Q: What is the target?

A: A bacterial Imm-5-like domain-containing protein, possibly just one domain of it. The site is mostly helical, with some loops alongside.

Q: The target sequence is MVFYKVLDAEGCSCNGGDSKWSLPTQNDDGTWTPGEWMPEIEGPLVECERGYHIATREQLVQWLNARIFVAETDGELIESTDHEKWVARKVRLVSEIAWDERTARLFACDCAEHVLHLYEKNCPNDTRPRKAIETARAYAEGKSTEEELAAAMAAAWDAAWAATRAAAMAAARDAEREWQTERLAQYLNGEV

The starting antibody Fv is VH: QVQLVESGGNVVQPGRSLRLSCTASGFTLSYYSMHWVRQAPDKGLEWVAIILAVADETFYADSVKGRFTISRDNSKDTLYLQMNSLRAEDTAVYYCAKLGVDPFGFGFLDVWGQGTTVTVSS VL: DIQMTQSPSTLSASVGDRVTITCRASQSVFTYLAWYQQKPGKAPKLLIYKASTLQSGVPSRFSGSGSGTEFTLTISGLQPDDFATYYCQQLDYWFTFGQGTKVEIK

Predicted starting complex, target first:
Amino acid sequence: MVFYKVLDAEGCSCNGGDSKWSLPTQNDDGTWTPGEWMPEIEGPLVECERGYHIATREQLVQWLNARIFVAETDGELIESTDHEKWVARKVRLVSEIAWDERTARLFACDCAEHVLHLYEKNCPNDTRPRKAIETARAYAEGKSTEEELAAAMAAAWDAAWAATRAAAMAAARDAEREWQTERLAQYLNGEV
Amino acid sequence: QVQLVESGGNVVQPGRSLRLSCTASGFTLSYYSMHWVRQAPDKGLEWVAIILAVADETFYADSVKGRFTISRDNSKDTLYLQMNSLRAEDTAVYYCAKLGVDPFGFGFLDVWGQGTTVTVSS
Amino acid sequence: DIQMTQSPSTLSASVGDRVTITCRASQSVFTYLAWYQQKPGKAPKLLIYKASTLQSGVPSRFSGSGSGTEFTLTISGLQPDDFATYYCQQLDYWFTFGQGTKVEIK
């Protein structure tokens, strides 16, 4: 089972934990030197209170932020009661995934495009959502402005929200989540 | 400077109508979904309505559906809430709010106006 | 409909204290949860979105955690400016707010 840790751009926890993690470094030959083991947690592990929070591939989409690391654990390890994360006593970060703001935007565009047909079925003459996704992809390739990106992301959110809420089906939400997980795995494995 | 300013709040009798306005500055209103959120005296926040940037599609809380209409005039960067058949329980401060979206597609209400007060009493 | 329940409804604390506020959803909302601060007579202000991401310009003493049905907002080293009412909001299915938690000076 592979674990991941998501951190912000500065290498700090995104979920309210300690402010600074020991980060892995990439050697000149492309191999990785792991970061130091984070201080061992003392006392009982308690989700959301005591322990390092990490995620499996299947849990990861909801935690996304600027940076993704492969995590290694040692000692006690428990899954949270809601099955959305794991809590570990001892963690180090082994390597960093090739994941940056460009890659994140392309992933978000893939997600919005995946549901776009639901919107277009009901609003076939409105091309604004498809154009917004195209603009967001162009920004990731350096072809649009930051203001154009912000507007495009908002319009893509609108289309996705309207499409899934118009369907009003829990099964559609679950299937979309599962698709997003599989798509993210392709990015993590370097397949896209 | 990004800003939202509500106006049009007043004291009215039950059964009457009132139109609220929300003027946007520092951003292009038509690019974003906009919300109305209200807060009754000494109570919590209650979501009221959304108008999507895409196709100006509108959605409402059950408590106001059929009575309230959200709309906007993009040439004036102004959002509206038309409130008909007002009831005592509609008494509240009404806020407009902008939906922000992060690079990962997560939405949140990032900019709020100062609110305008509607009092419905006989 | 997804119901959001905050606890406690009111808490008393002193400057410098560590304060924790809890928000519980009636069904999983994953991480699609935001926290807002509201001072008397003022509009709400976004503090945290996506359960744990700090909004730009918000002091680092604020932090959020949780997923699924259980979420916390923590203020480490409470300041005079932090005495306010705090609301959670889920944005997974519609837009439900919690009832609020008032943080008062002890």

How should I read the trials?

A: All structures and binding effects here are computed, not measured. Each trial mutates the reference, the best design so far. HC and LC mark the binder's heavy and light chains, each numbered sequentially; unmarked residues are the target's.

Q: Evaluate the effect on affinity of HC Leu52 to Ile, in CDR-H2, with LC Phe95 to Gly, in CDR-L3.

A: Predicted affinity decreases. In the reference, HC Leu52 lies against Asp158 and Ala162, and LC Phe95 against Trp157 and Trp161. The variant cannot be placed reliably. Glycine may leave the tryptophans uncovered, but either mutation could be responsible.

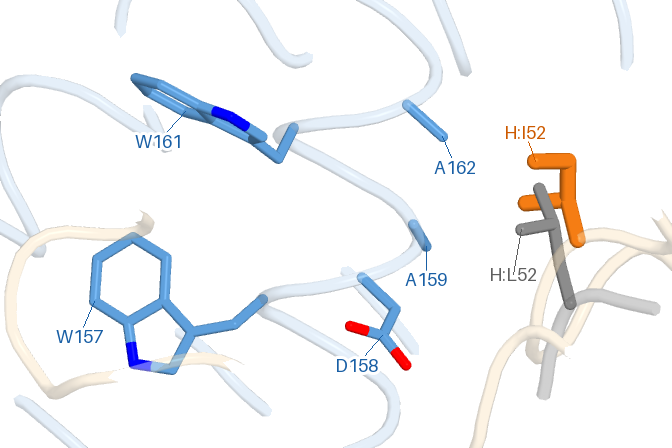
HC Leu52 to Ile near Asp158, Trp161 and Ala162, with the old side chain gray, the new one orange and target residues blue. Only one of the repeated predictions is pictured each time, with dashes for its possible hydrogen bonds; the description keeps to bonds found in a majority of the models.

Q: Do HC Gly105 to Leu, in CDR-H3, and LC Ser52 to Pro, in CDR-L2, strengthen binding?

A: Yes, predicted binding strengthens. The glycine only grazes Met153 and Trp157, whereas leucine nestles against both, plus Ala108 and Ala156, plausibly filling a nonpolar hollow. The proline keeps serine's contact with Asn15 and adds Cys14 and Trp63, though LC Tyr32 loses Arg177. Their contributions cannot be separated, and both enter the reference.

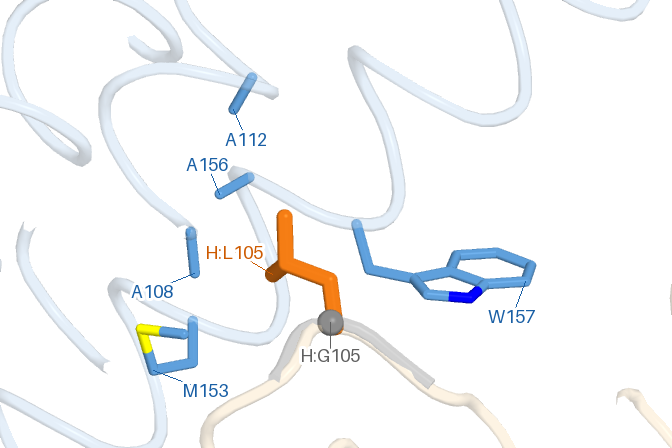
HC Gly105 to Leu among Ala108, Met153, Ala156 and Trp157.

Q: What are HC Tyr31 to Ile, in CDR-H1, and HC Val101 to Ile, in CDR-H3, likely to do?

A: Likely diminish binding. HC Ile31 keeps tyrosine's contact with Ala151 but loses Glu147. HC Ile101 meets the same Met153, Ala154 and Trp157 as valine, while HC Leu105 slips off Trp157. Shorter reach at one position or crowding at the other could explain it.

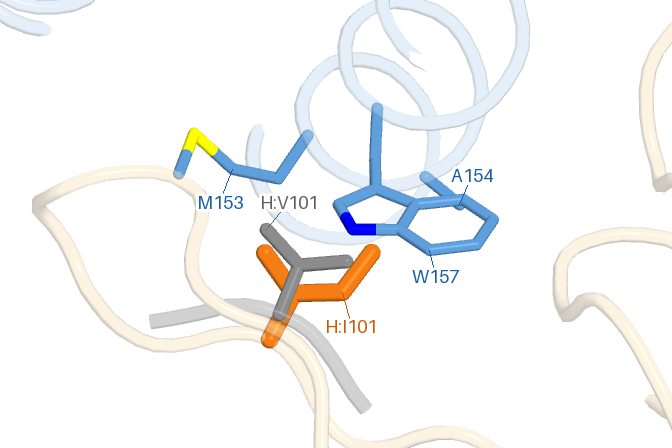
HC Val101 to Ile beside Met153, Ala154 and Trp157.

Q: Does the variant with HC Ala55 to Met, in CDR-H2, hold on more tightly?

A: Seemingly yes, by a large predicted margin. Alanine hardly reaches Tyr119, Asp126 and Arg128, while methionine settles against Pro129 and Asp158. Its long, flexible side chain probably fills unused space, outweighing losses such as HC Val54's contact with Pro129. It joins the reference.

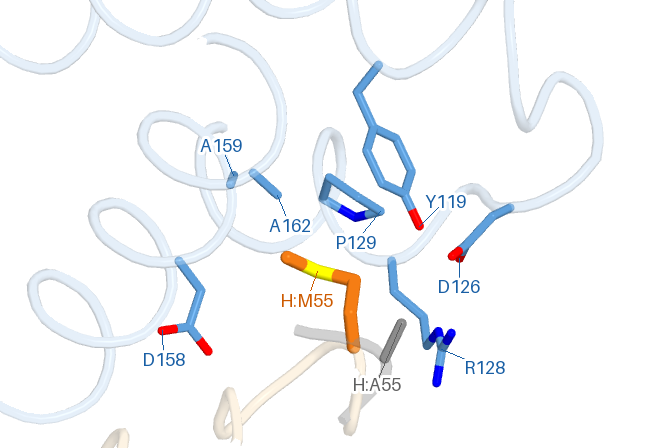
HC Ala55 to Met near Tyr119, Arg128, Pro129 and Asp158.

Q: Evaluate HC Phe59 to Pro, in CDR-H2, with HC Phe104 to Tyr, in CDR-H3.

A: Predicted affinity increases. Proline retains the contact with Trp161. Tyrosine keeps phenylalanine's neighbors, Leu64, Asn65, Trp99 and Ala104, adds Phe107, and hydrogen-bonds to Trp99 and the Asn65 backbone, so the pocket appears to suit a hydroxyl. HC Asp56 also gains a salt bridge with Arg128. The credit belongs to the pair, and both are kept.

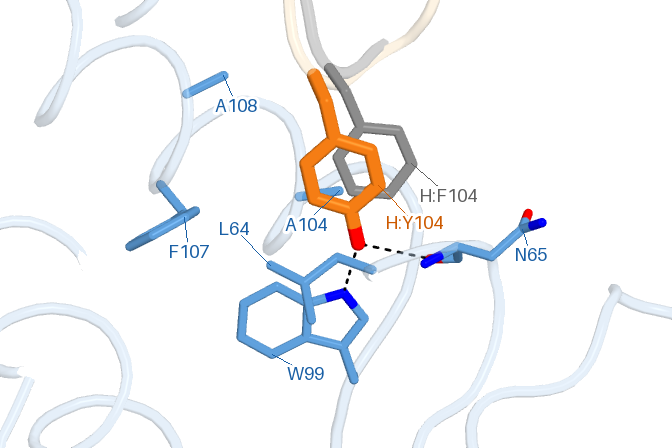
HC Phe104 to Tyr among Leu64, Asn65, Trp99 and Phe107.

Q: Does HC Glu57 to Arg, in CDR-H2, strengthen binding?

A: No, predicted binding gets much weaker. Glutamate forms a salt bridge with Arg165, whereas arginine merely brushes Tyr119. Reversing the charge removes that attraction and probably adds repulsion.

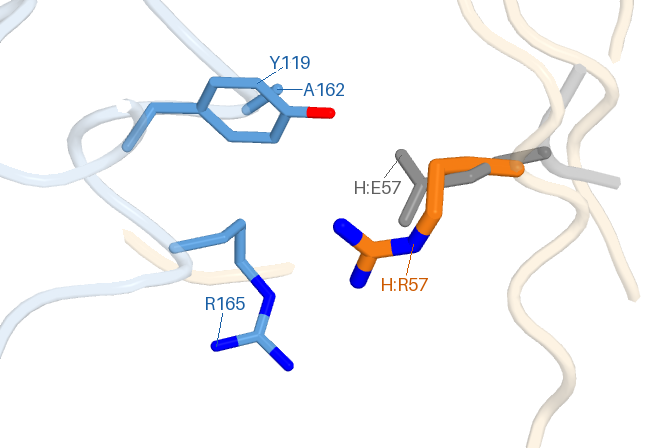
HC Glu57 to Arg near Tyr119 and Arg165.

Q: What's LC Phe30 to Gln, in CDR-L1, likely to do to binding?

A: Likely nothing, so the reference stays. The ring rests against Arg173 and Arg177, while glutamine only skims Gln62 and Arg173. Those ring contacts apparently contribute little.

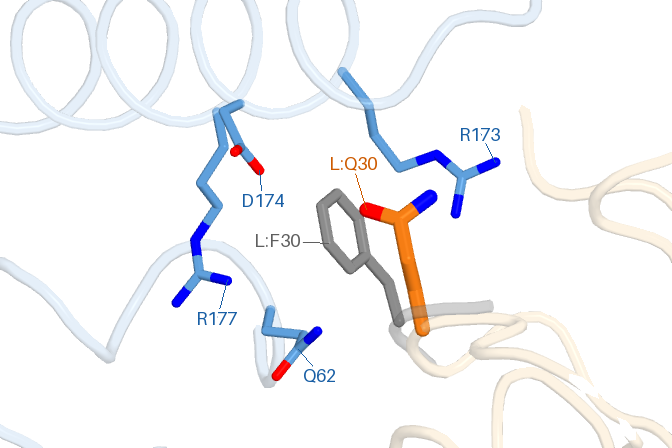
LC Phe30 to Gln near Gln62, Arg173 and Arg177.

Q: Does the variant with HC Pro103 to Ser, in CDR-H3, and LC Thr53 to Gln, in CDR-L2, hold on more tightly?

A: Seemingly not; its predicted grip stays similar. Serine trades proline's packing against Glu101 and Arg105 for a hydrogen bond to Glu101. Glutamine keeps threonine's bond to Asn65 and adds one to the Leu64 backbone. The new bonds may simply replace bonds to water. Neither mutation is kept.

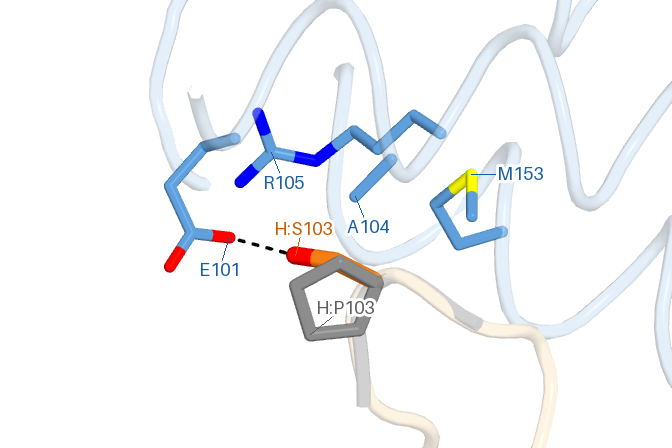
HC Pro103 to Ser beside Glu101 and Arg105.

Q: Evaluate LC Lys50 to Pro, in CDR-L2.

A: Predicted affinity decreases. Lysine donates a hydrogen bond to the Leu64 backbone, which proline cannot do, and proline finds no lasting contact. LC Thr31 also loses its bond to the Gln62 backbone, and LC Ser67 leaves Trp63, suggesting a wider shift.

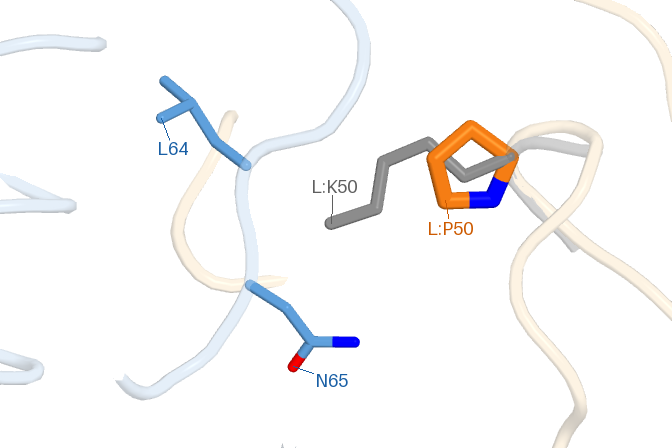
LC Lys50 to Pro near Leu64 and Asn65.

Q: Does HC Ala53 to Val, in CDR-H2, strengthen binding?

A: No, predicted binding stays roughly where it is, and alanine remains. Both residues hydrogen-bond to Asp158 through their own backbone, which may explain the tolerance. Elsewhere, HC Val54 gains Ala132 while LC Ser28 loses its bond to Arg173.

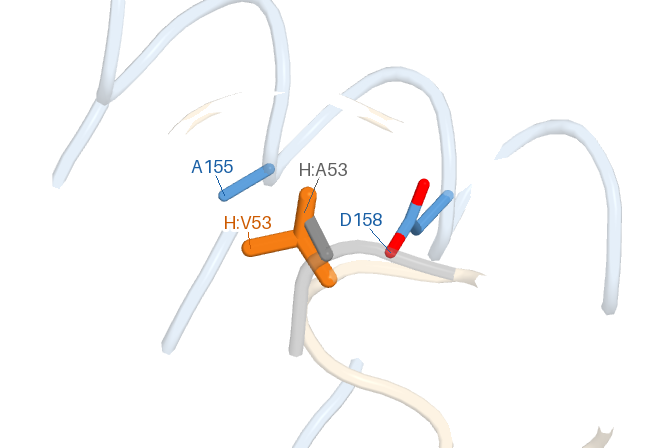
HC Ala53 to Val beside Ala155 and Asp158.

Q: What's LC Phe95 to Ile, in CDR-L3, likely to do to binding?

A: Likely little, and phenylalanine stays. Isoleucine keeps Trp161 but loses Trp157, which LC Leu91 now touches, perhaps compensating. An aromatic ring seems dispensable here if nonpolar bulk remains.

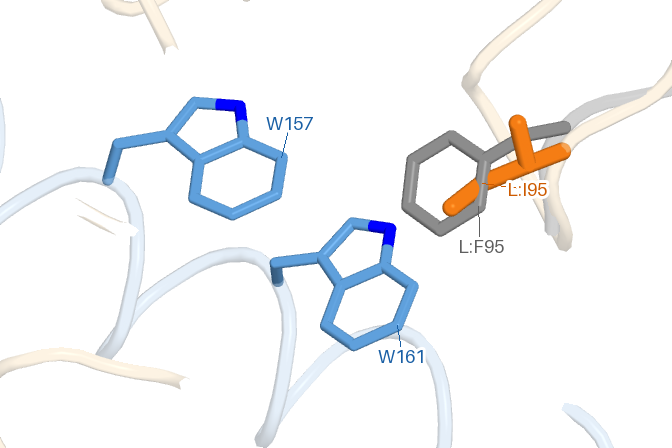
LC Phe95 to Ile beside Trp157 and Trp161.

Q: Does the variant with HC Pro103 to Ile, in CDR-H3, hold on more tightly?

A: Seemingly not; its predicted grip is similar, so it is not adopted. Isoleucine keeps Glu101 and Arg105 and adds Ala104. Together with the serine variant, this suggests a permissive position.

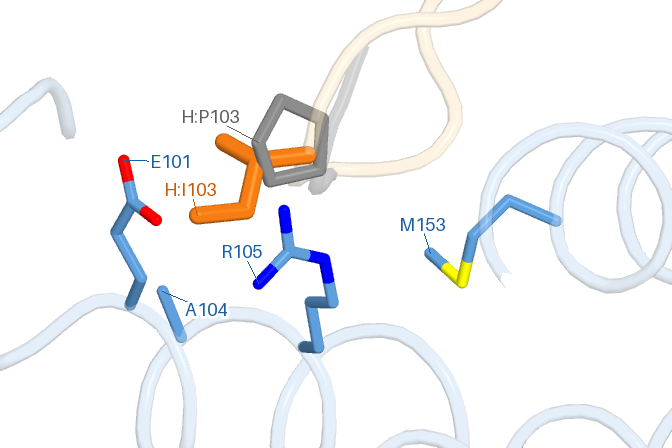
HC Pro103 to Ile near Glu101, Ala104 and Arg105.

Q: Evaluate HC Leu99 to Pro with HC Phe106 to Glu, both in CDR-H3.

A: Predicted affinity decreases sharply. In the reference, the leucine leans on Trp157 and the phenylalanine lightly touches it. The variant has no dependable modelled position. Proline could distort the loop, or glutamate could bring charge into nonpolar surroundings.

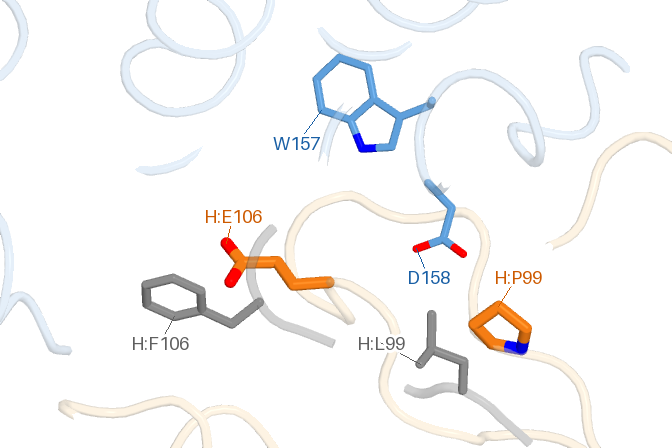
HC Leu99 to Pro and HC Phe106 to Glu near Trp157 and Asp158.

Q: Does HC Asp102 to Trp, in CDR-H3, strengthen binding?

A: No, predicted binding gets far weaker. Aspartate only grazes Met153, and tryptophan makes no stable contact. However, HC Val101 and HC Leu105 lose Met153, and HC Pro103 loses Glu101. The aspartate may support a loop shape that the bulky ring disrupts.

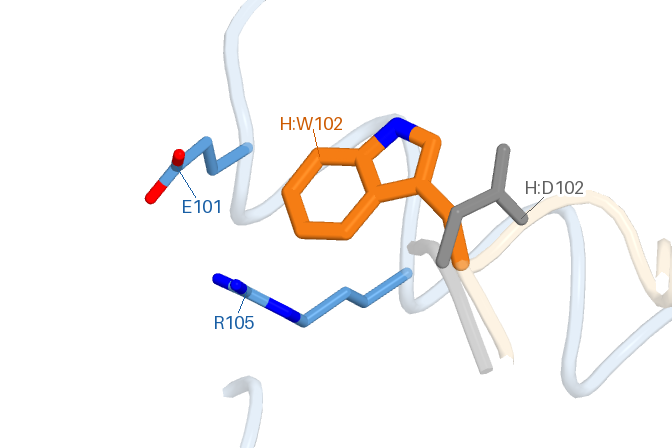
HC Asp102 to Trp near Glu101 and Arg105.

Q: What are LC Phe30 to Tyr, in CDR-L1, and LC Asp92 to Arg, in CDR-L3, likely to do?

A: Likely diminish binding greatly. Tyrosine gives up phenylalanine's seat against Arg173 and Arg177, only brushing Gln62 and Arg177. LC Arg92 replaces a salt bridge to Arg173 with a nearby like charge. Since LC position 30 tolerates glutamine, the charge reversal is the likelier cause, though it is not tested alone.

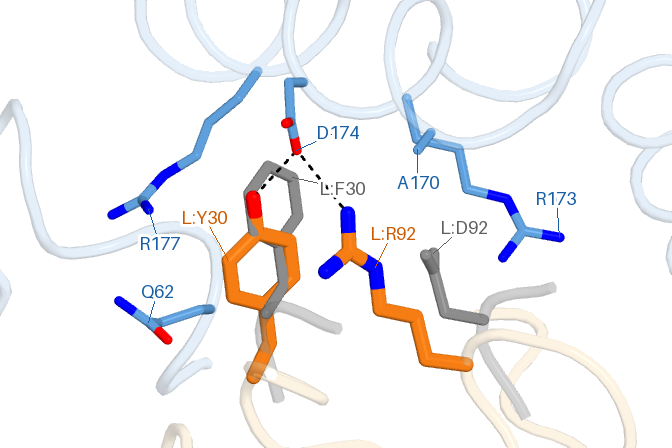
LC Phe30 to Tyr and LC Asp92 to Arg near Gln62, Arg173 and Arg177.

Q: Does the variant with HC Leu99 to Asp and HC Tyr104 to Phe, both in CDR-H3, hold on more tightly?

A: Seemingly not; its predicted grip loosens greatly, and its placement is uncertain. Aspartate replaces a nonpolar contact with Trp157 by a charge, and phenylalanine lacks the hydroxyl that bonds to Asn65 and Trp99. Earlier designs accommodate HC Phe104, so suspicion falls more on the aspartate.

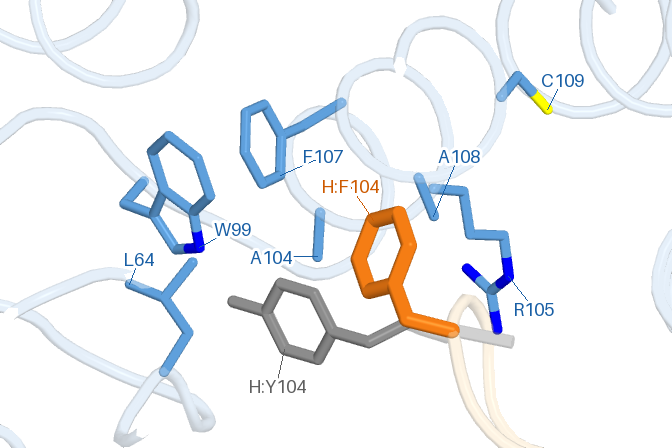
HC Tyr104 to Phe, laid onto the reference's pose, among Leu64, Trp99, Ala104 and Phe107.

Q: Which design is best overall?

A: The one combining HC Ala55 to Met, HC Phe59 to Pro, HC Phe104 to Tyr, HC Gly105 to Leu and LC Ser52 to Pro. Its interface is modelled with confidence, and its predicted binding is far better than the start's.

Its sequence is VH: QVQLVESGGNVVQPGRSLRLSCTASGFTLSYYSMHWVRQAPDKGLEWVAIILAVMDETPYADSVKGRFTISRDNSKDTLYLQMNSLRAEDTAVYYCAKLGVDPYLFGFLDVWGQGTTVTVSS VL: DIQMTQSPSTLSASVGDRVTITCRASQSVFTYLAWYQQKPGKAPKLLIYKAPTLQSGVPSRFSGSGSGTEFTLTISGLQPDDFATYYCQQLDYWFTFGQGTKVEIK

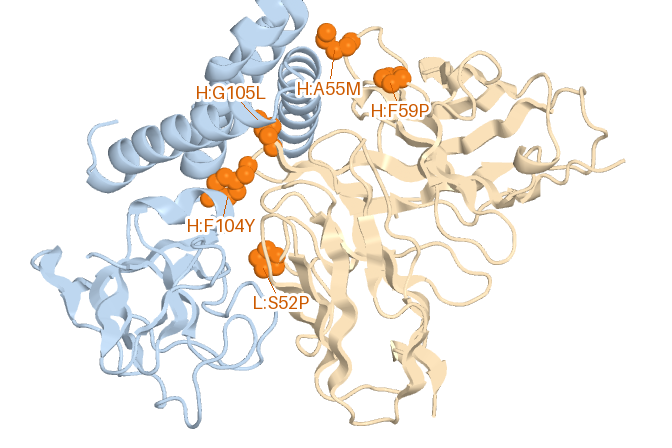
The whole final complex, with the target pale blue, the binder pale orange and side chains that differ from the start as orange spheres.

Q: What does this target want from a binder?

A: The predictions favor nonpolar cover along the helix bearing Met153, Trp157 and Trp161, from HC Leu99, HC Val101, HC Leu105 and Phe or Ile at LC 95. HC Met55 near Pro129 is the clearest single gain. HC Tyr104 appears to suit the pocket at Asn65 and Trp99, though it arrives paired, as does HC Leu105.

They also favor acids at HC 57 and LC 92, facing Arg165 and Arg173, and LC Lys50 bonding to the Leu64 backbone. HC 53, HC 103 and LC 30 allow some variation. They disfavor positive charge opposite those arginines, tryptophan at HC 102, proline at LC 50 and, on paired evidence only, proline or aspartate at HC 99 and glycine at LC 95.